# Fitting an antibody to the charged and nonpolar surface of FliT

This site on the flagellar protein FliT from Paenibacillus mixes two kinds of chemistry. Aspartate, glutamate and arginine sit among alanine, valine, leucine and methionine, on helices and their adjoining loops. A binder has to cover the nonpolar side chains while offering partners to any charges that it shields from water.

The binder here is an antibody Fv. Every structure and outcome below is a prediction, and none rests on a binding measurement.

Target sequence: MANPVSELLELTERMAEEAENATVEQVDRYMERRRQLFDVMERMDPAERLALLAGFPGQSFQQWESVIEQAMARFKEEAQDKLLRFRRAKQQRTGYDVSAMDTNSFFFDRKK

Starting antibody: VH: EVQLQESGPGLVKPSQSLSLTCTVTGYSITTPAIWNWLRQLPGNKLEWMGYIFNGVSVNYNPSLKRRISITRDTSKNQFFLQLNSVTTEDTATYYCARLFVLNGEINYYWGQGTSVTVSS VL: DIQMTQTTSSLSASLGDRVTISCRASQDVSYRLNWYQQKPDGTVKLLIYYMPWLSSGVPSRFSGSGSGTDYSLTISNLDQDDIATYFCQQAFDGLRTFGGGTKLEIK

The predicted pose of the binder on its target:
Amino acid sequence: MANPVSELLELTERMAEEAENATVEQVDRYMERRRQLFDVMERMDPAERLALLAGFPGQSFQQWESVIEQAMARFKEEAQDKLLRFRRAKQQRTGYDVSAMDTNSFFFDRKK
Amino acid sequence: EVQLQESGPGLVKPSQSLSLTCTVTGYSITTPAIWNWLRQLPGNKLEWMGYIFNGVSVNYNPSLKRRISITRDTSKNQFFLQLNSVTTEDTATYYCARLFVLNGEINYYWGQGTSVTVSS
Amino acid sequence: DIQMTQTTSSLSASLGDRVTISCRASQDVSYRLNWYQQKPDGTVKLLIYYMPWLSSGVPSRFSGSGSGTDYSLTISNLDQDDIATYFCQQAFDGLRTFGGGTKLEIK
């Protein structure tokens, strides 16, 4: 890649193209690299930054970021659906005793 | 096809002003680019001096800020360096250079340089 | 002020070699570091703009690495055309300080 702006564009387009099937690890790497690239540009000389941003495809970039954001929202919804299905399956195996439900077993790993 | 050519006096006396011209051919200096001056002091010591951008935005090395002025003349397709109150420590090869983006790629084209000696 | 140190002032290598030129900043410059090549005739070219991005037309056998205060330029498959002095430059503040240069010669 020739500069931080061109890398940001390629990174964002690629993540948007892959967003539907991306793993959490891929999204985490994207977010960290995105943060690093914005940090480089923020501390760049203003004239050099403006020169690199000449012809920046702002509408495409915004659309790519919107696709990525929507995929992140779906990850959250899928986790909630899995929790609901797990609770339903647990209830069927234990009969109708919902008071035996262990509220700590689902969320323990997320604290780490 | 863009060429940058530095020109000006090769010898300047201490306490006077150094004035250099960068003549640009094959391209208009009104096209967006960053127009730099740099110099190489004895001992391979390179130094960025400053730039002019969009004809009005200048940025100078803080070490030179009180002595330096960079301007342009679009009718002649030239930009200029003035360095005031020179001493023998300003003896160097002076370069003009254009920093620009073409097809998403960074380019930094330097002139051939012009030698300036500051001596009594 | 940020000091840029290239501790090796001269380096000899053979054609086809892989060489690494080091550059150290007196403080963290967060990848805001450029590399330049100056040929013996005085011609200067930008190699790397804001590490590790290669400038236009620079062959991929040139690469930059490092972070924080310690940076390197690597030239693989050394070619006769690579005889030059190589300078790093910090782009973190307005001084834009250059290193002292490393002269590469072919033995």

The prefixes H: and L: mark the antibody's heavy and light chains, and residues without a prefix belong to FliT. Numbering is sequential along each chain and follows no antibody convention. A script chooses the substitutions and makes each mutant from the working design, meaning the best one so far.

## Around Asp45 and Glu48

Do H:L99Y and L:R96V together reduce the antibody's hold on FliT?

Yes, the predicted hold is reduced, and the starting design stays. H:Leu99 in CDR-H3 rests against Glu48, while L:Arg96 in CDR-L3 forms salt bridges with Asp45 and Glu48. The mutant has no reliable modelled pose. Valine cannot pair with those acids, and tyrosine may crowd the space that leucine fills, so either substitution could be responsible.

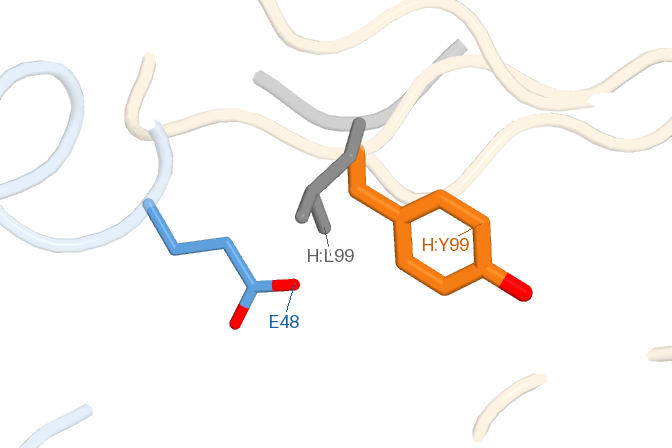
H:L99Y is overlaid on the earlier pose beside Glu48, with the old side chain gray, the new one orange and target residues blue. In every panel, a dashed line is a polar contact in that particular model; the text goes by what most predictions agree on, which may be fewer bonds.

Is binding diminished in the mutant with H:Y51N, H:L99K and L:R32N?

Yes, predicted binding is diminished, and none is kept. H:Tyr51 in CDR-H2 hydrogen bonds to Asp45 and lies against Ala47, and H:Leu99 touches Glu48. L:Arg32 in CDR-L1 hydrogen bonds to the backbone of Asp39 and leans on Arg43. The new contacts are uncertain, but the asparagines may be too short to do the same work, whatever attraction the lysine offers Glu48.

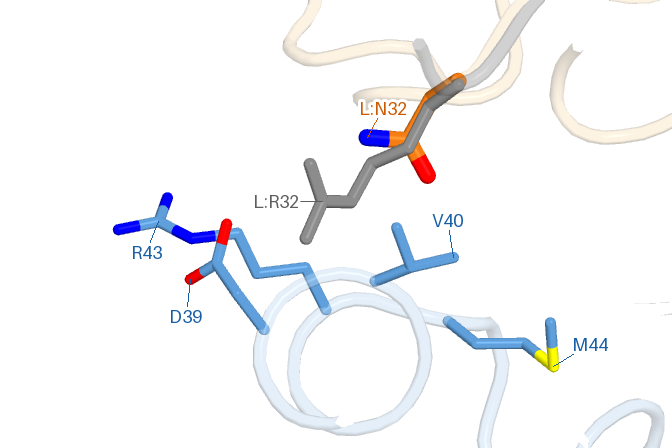
L:R32N is overlaid on the earlier pose near Asp39, Val40, Arg43 and Met44.

## The N-terminus and the Val40 patch

Gain, loss or no change from H:G104E with L:Y50D?

A predicted loss, so both are dropped. H:Gly104 in CDR-H3 uses its backbone to hydrogen bond to Asn3, and L:Tyr50 in CDR-L2 covers Val40 and Met44. The mutant cannot be placed with confidence. One plausible cost is that aspartate takes an aromatic ring off this nonpolar patch and brings negative charge toward Glu48, though the new glutamate may contribute too.

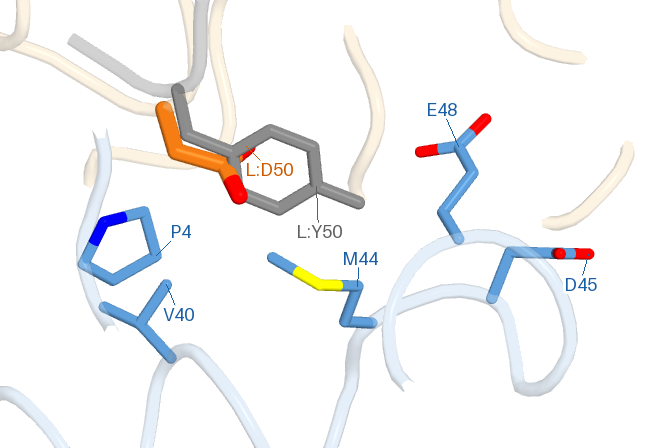
L:Y50D is overlaid on the earlier pose among Pro4, Val40, Met44, Asp45 and Glu48.

Do L:S30K and L:W53Y hurt binding?

No, they are predicted to help, and both enter the working design. L:Trp53 in CDR-L2 spreads across Met1 through Pro4, Glu7, Leu37 and Val40, with hydrogen bonds to Glu7 and the backbone of Asn3. Tyrosine gives up Leu37, Val40 and the Asn3 bond, but keeps the rest and adds a hydrogen bond to Arg33.

L:Ser30 has no lasting contact, and the lysine replacing it sits near the like charge of Arg43. The tyrosine, whose hydroxyl can both donate and accept a hydrogen bond, therefore seems the likelier source of the gain, although the substitutions are not tested separately.

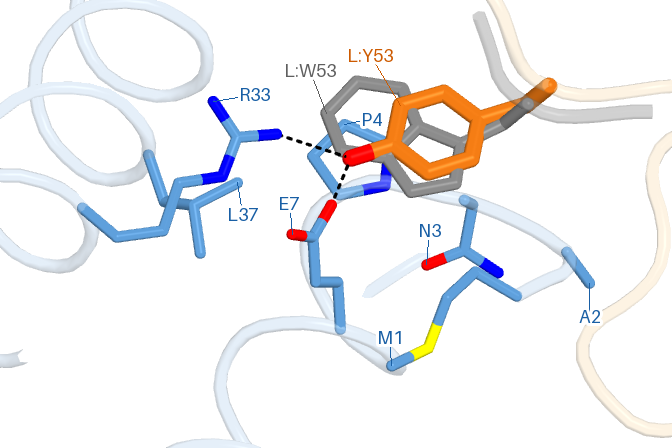
L:W53Y is shown with Met1 through Pro4, Glu7, Arg33 and Leu37.

## Arg43 and the neighboring acids

Does L:R32L gain or lose affinity compared with the working design?

It gains predicted affinity and is carried forward. By now L:Arg32 has a salt bridge to Asp39 and hydrogen bonds to the backbones of Asp39 and Val40, but it also presses against the positively charged Arg43. Leucine gives up those polar bonds and nestles against Arg43 and Met44. Relief of repulsion, together with nonpolar packing, probably outweighs the lost bonds. A side chain can be well connected and still be a poor match for its neighbors.

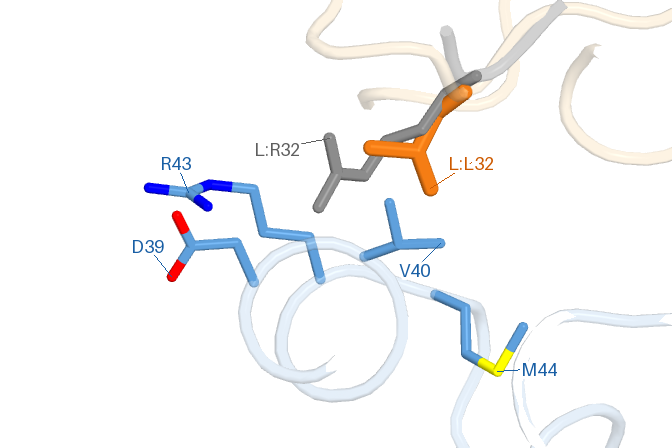
L:R32L is shown with Asp39, Val40, Arg43 and Met44.

Do L:K30G and L:R96Y loosen the hold on the target?

Yes, the modelled hold is far weaker, and the pair is discarded. Glycine leaves the lysine's contact with Arg43 and only grazes Val40. L:Tyr96 hydrogen bonds to Asp45, where arginine forms salt bridges with both Asp45 and Glu48.

Nearby, L:Tyr49 trades its hydrogen bond to Glu48 for one to the backbone of Ala2, while L:Leu32 gains contact with Val40 and L:Tyr50 with Glu48. The likeliest cost is leaving the acidic pair without a positive partner.

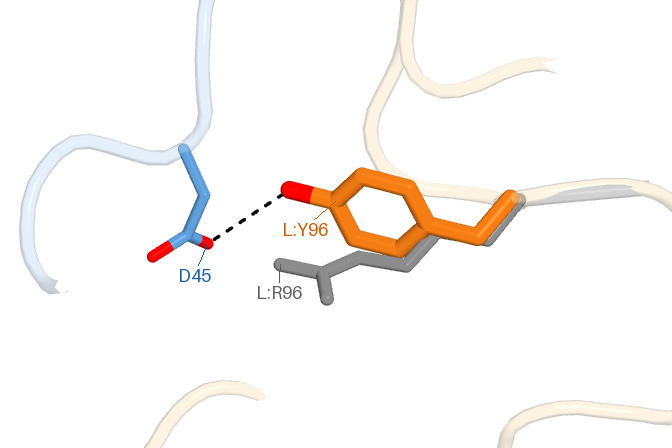
L:R96Y is shown beside Asp45, with the earlier antibody overlaid on the new pose.

## The edges near Ala2 and Arg43

Is binding diminished in the H:E105L mutant?

Yes, predicted binding is greatly diminished, so the glutamate stays. H:Glu105 in CDR-H3 only brushes Ala2, and the leucine mutant yields no trustworthy pose. The contacts do not explain so large a loss, which here belongs to a single substitution.

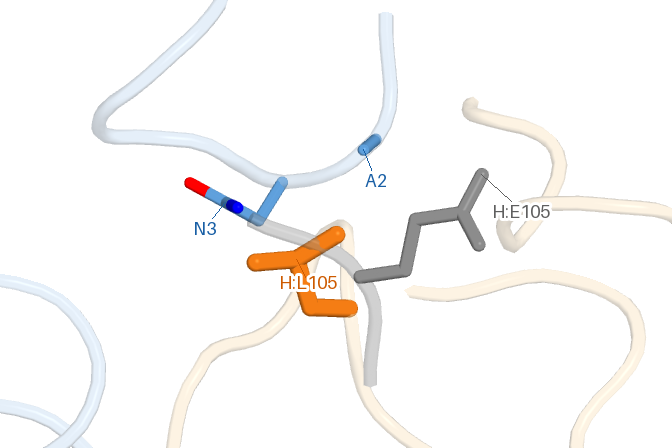
H:E105L is overlaid on the earlier pose near Ala2 and Asn3.

Gain, loss or no change from H:G104H with L:K30E?

Essentially no change is predicted, and the working design stands. Histidine retains glycine's backbone hydrogen bond to Asn3, a bond that needs no particular side chain. L:Glu30 only skims Val40 and Arg43, and L:Leu32 loses contact with Met44. Reversing the charge beside Arg43 looks attractive on paper, but no salt bridge forms, which may be why no net benefit appears.

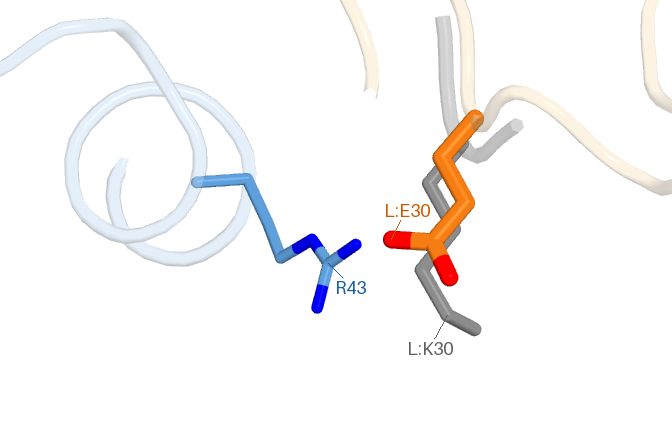
L:K30E is shown beside Arg43.

## The light-chain face, from Asp45 to Glu7

Does combining L:K30G, L:F92L and L:R96Y hurt binding?

Yes, it badly hurts predicted binding, and the mutant is set aside. In the working design, L:Lys30 and the CDR-L3 residue L:Phe92 both lie against Arg43, while L:Arg96 pairs with the acids. No dependable pose shows what replaces these contacts. L:K30G with L:R96Y has already fared poorly, and adding L:F92L brings no rescue, consistent with the missing arginine being the main problem.

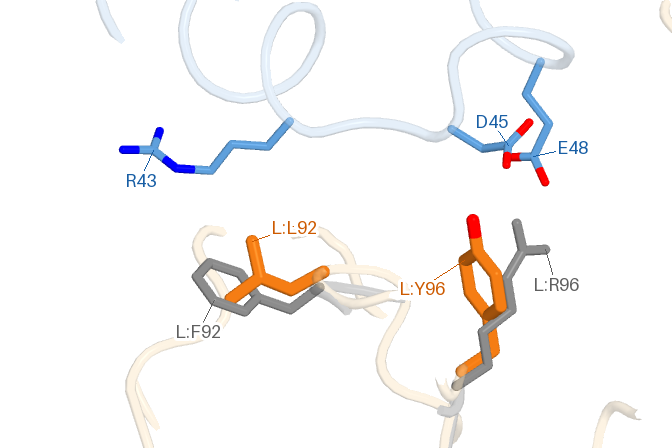
L:R96Y and L:F92L are overlaid on the earlier pose with Arg43, Asp45 and Glu48.

Does the mutant with L:Y53R and L:R96K gain or lose affinity?

It suffers a large loss of predicted affinity and is not kept. The substitutions replace the tyrosine that covers the N-terminus and bonds to Glu7 and Arg33, along with the arginine that bridges Asp45 and Glu48. The resulting arrangement is uncertain. Lysine preserves the charge but may not span both acids as arginine's broad guanidinium group does, and L:Arg53 could be repelled by Arg33. This mutant cannot separate those possibilities.

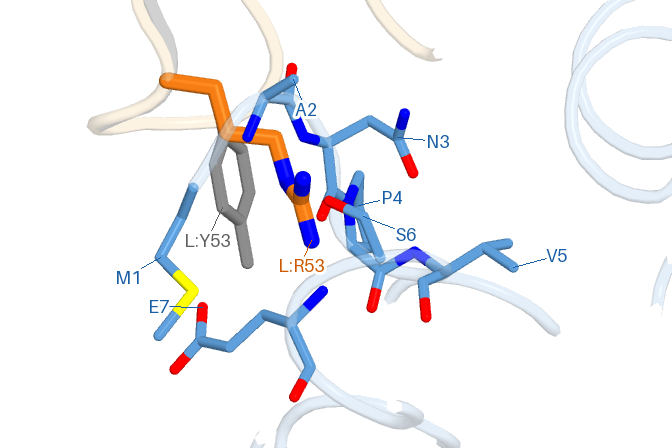
L:Y53R is overlaid on the earlier pose along Met1 through Glu7.

Does L:Y31F reduce how well the antibody holds on?

No, the computed hold is about the same, and tyrosine is retained. L:Tyr31 in CDR-L1 makes only glancing contact with Val40, and phenylalanine makes no persistent contact at all. The hydroxyl appears to contribute little in this setting.

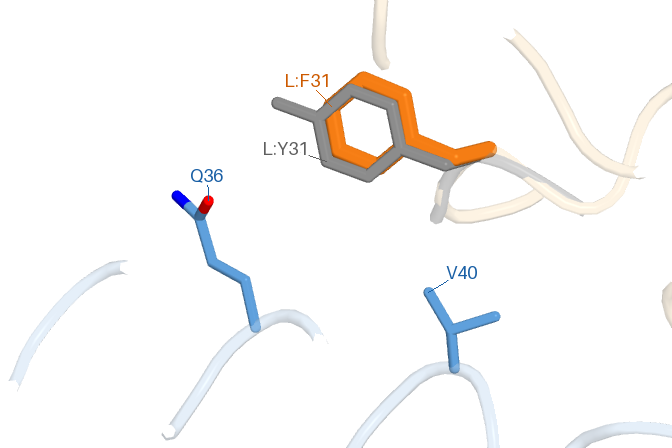
L:Y31F is shown near Gln36 and Val40.

## The stretch from Arg43 to Leu50

Is binding diminished by H:F53M, L:L32P and L:Y49F together?

Yes, it is diminished in the prediction, and all are dropped. H:Phe53 in CDR-H2 covers Ala47 and Leu50, whereas methionine reaches only Ala47. Proline loses the contacts of L:Leu32 with Arg43 and Met44. The framework residue L:Tyr49 hydrogen bonds to Glu48, which phenylalanine can only rest against, and H:Leu99 also loses touch with Glu48. Thinner packing at several places may add up to the loss, with no one substitution clearly to blame.

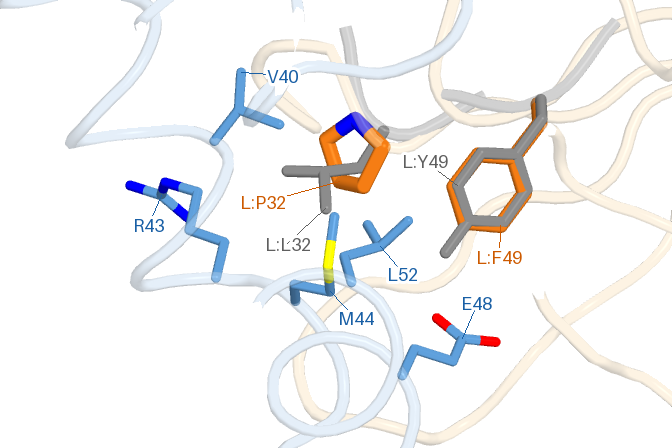
L:Y49F and L:L32P are shown with Val40, Arg43, Met44, Glu48 and Leu52.

Gain, loss or no change from H:Y51I with L:Y50K?

A large predicted loss, so both tyrosines stay. H:Tyr51 hydrogen bonds to Asp45 while touching Ala47, and L:Tyr50 now hydrogen bonds to Glu48 while touching Met44. The mutant's position on FliT is unresolved. Each tyrosine offers a ring for nonpolar surface and a hydroxyl for an acid, a combination that isoleucine and lysine probably cannot reproduce.

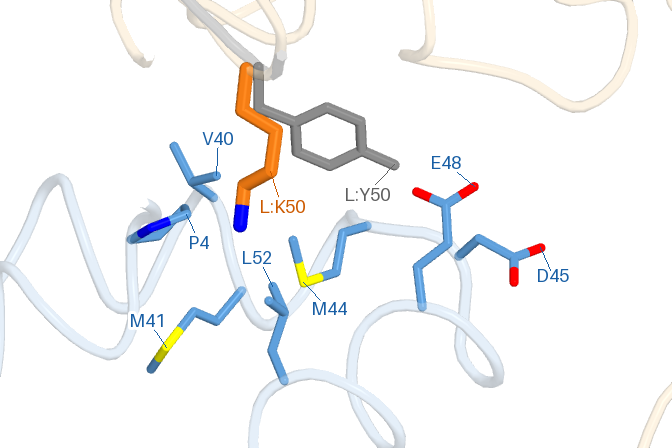
L:Y50K is overlaid on the earlier pose among residues including Val40, Met44, Asp45 and Glu48.

Does H:Y51F on its own hurt binding?

Yes, predicted binding falls sharply, and the substitution is rejected. Phenylalanine still lies against Asp45 and Ala47 but cannot hydrogen bond to Asp45. L:Arg96 also loses its close packing against that aspartate. Because only a hydroxyl is removed, this is strong evidence that the hydrogen bond matters in the model. Covering a carboxylate with a ring is probably costly unless the ring also supplies a donor.

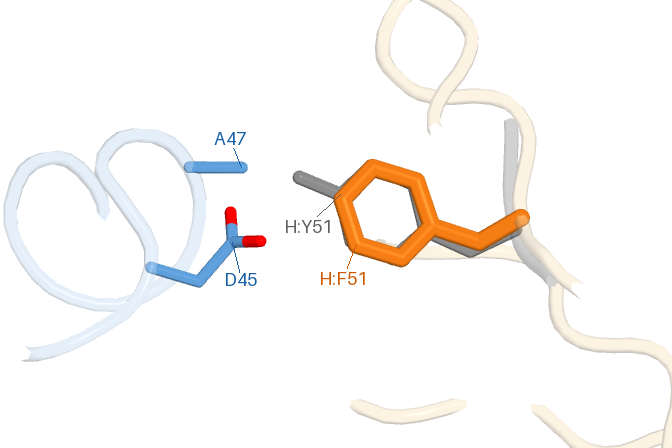
H:Y51F is shown with Asp45 and Ala47.

Does the mutant with L:K30G, L:A91K and L:F92L gain or lose affinity?

It gains predicted affinity and becomes the working design. L:Ala91 in CDR-L3 has no stable contact, but lysine there forms a salt bridge with Glu48, alongside L:Arg96. L:Gly30 removes a positive charge near Arg43 and lightly touches Val40, while L:Leu92 takes over phenylalanine's contact with Arg43. L:Tyr31 settles against Val40, and L:Tyr49 gives up its Glu48 bond to touch Asn3 and hydrogen bond to the backbone of Ala2.

The new salt bridge and reduced repulsion are plausible causes, though neither is isolated. L:K30G and L:F92L also appear in an earlier, far weaker mutant, which strengthens the suspicion that L:R96Y causes that predicted loss.

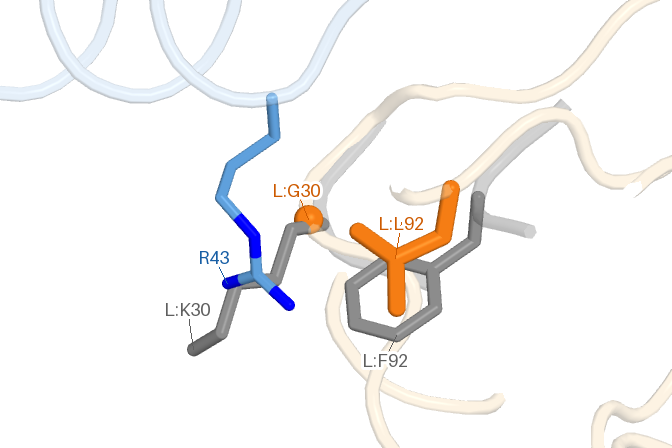
L:F92L and L:K30G are shown beside Arg43.

## The whole interface

This last mutant is the best design overall, with a confidently modelled interface and far better predicted binding than the start. It carries L:S30G (by way of lysine), L:R32L, L:W53Y, L:A91K and L:F92L, and its heavy chain is unchanged.

Final antibody: VH: EVQLQESGPGLVKPSQSLSLTCTVTGYSITTPAIWNWLRQLPGNKLEWMGYIFNGVSVNYNPSLKRRISITRDTSKNQFFLQLNSVTTEDTATYYCARLFVLNGEINYYWGQGTSVTVSS VL: DIQMTQTTSSLSASLGDRVTISCRASQDVGYLLNWYQQKPDGTVKLLIYYMPYLSSGVPSRFSGSGSGTDYSLTISNLDQDDIATYFCQQKLDGLRTFGGGTKLEIK

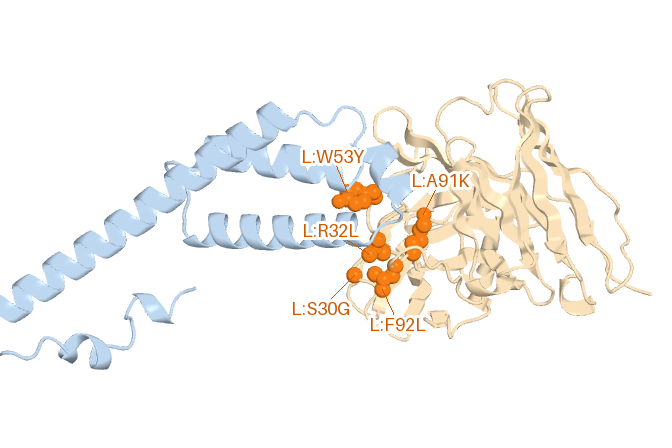
The final complex is shown with FliT pale blue, the antibody pale orange and the side chains that differ from the start as orange spheres.

What does this site want from a binder?

The predictions favor positive charges and hydrogen bond donors around Asp45 and Glu48. L:Arg96 pairs with both acids, H:Tyr51 and H:Asn59 bond to Asp45, and L:Lys91 and L:Tyr50 engage Glu48. Among these, the hydroxyl of H:Tyr51 has the most direct support.

Around that center they favor nonpolar cover, with H:Ile34 and H:Phe53 at Ala47, and H:Val101 and H:Ile106 at Leu52. Arg43 is met by L:Leu32 and L:Leu92, with L:Asp93 supplying an opposite charge. Toward the N-terminus, the favored design uses L:Tyr53 for packing and a hydrogen bond to Glu7, and the backbone of H:Gly104 to hold Asn3.

The predictions argue against arginine at L:32, beside Arg43, and against removing the H:Tyr51 hydroxyl. Every mutant replacing L:Arg96, L:Tyr50 or H:Leu99 also fares worse, though always with other substitutions present. Finally, the large predicted loss from H:E105L warns against assuming that a residue with little target contact is free to change.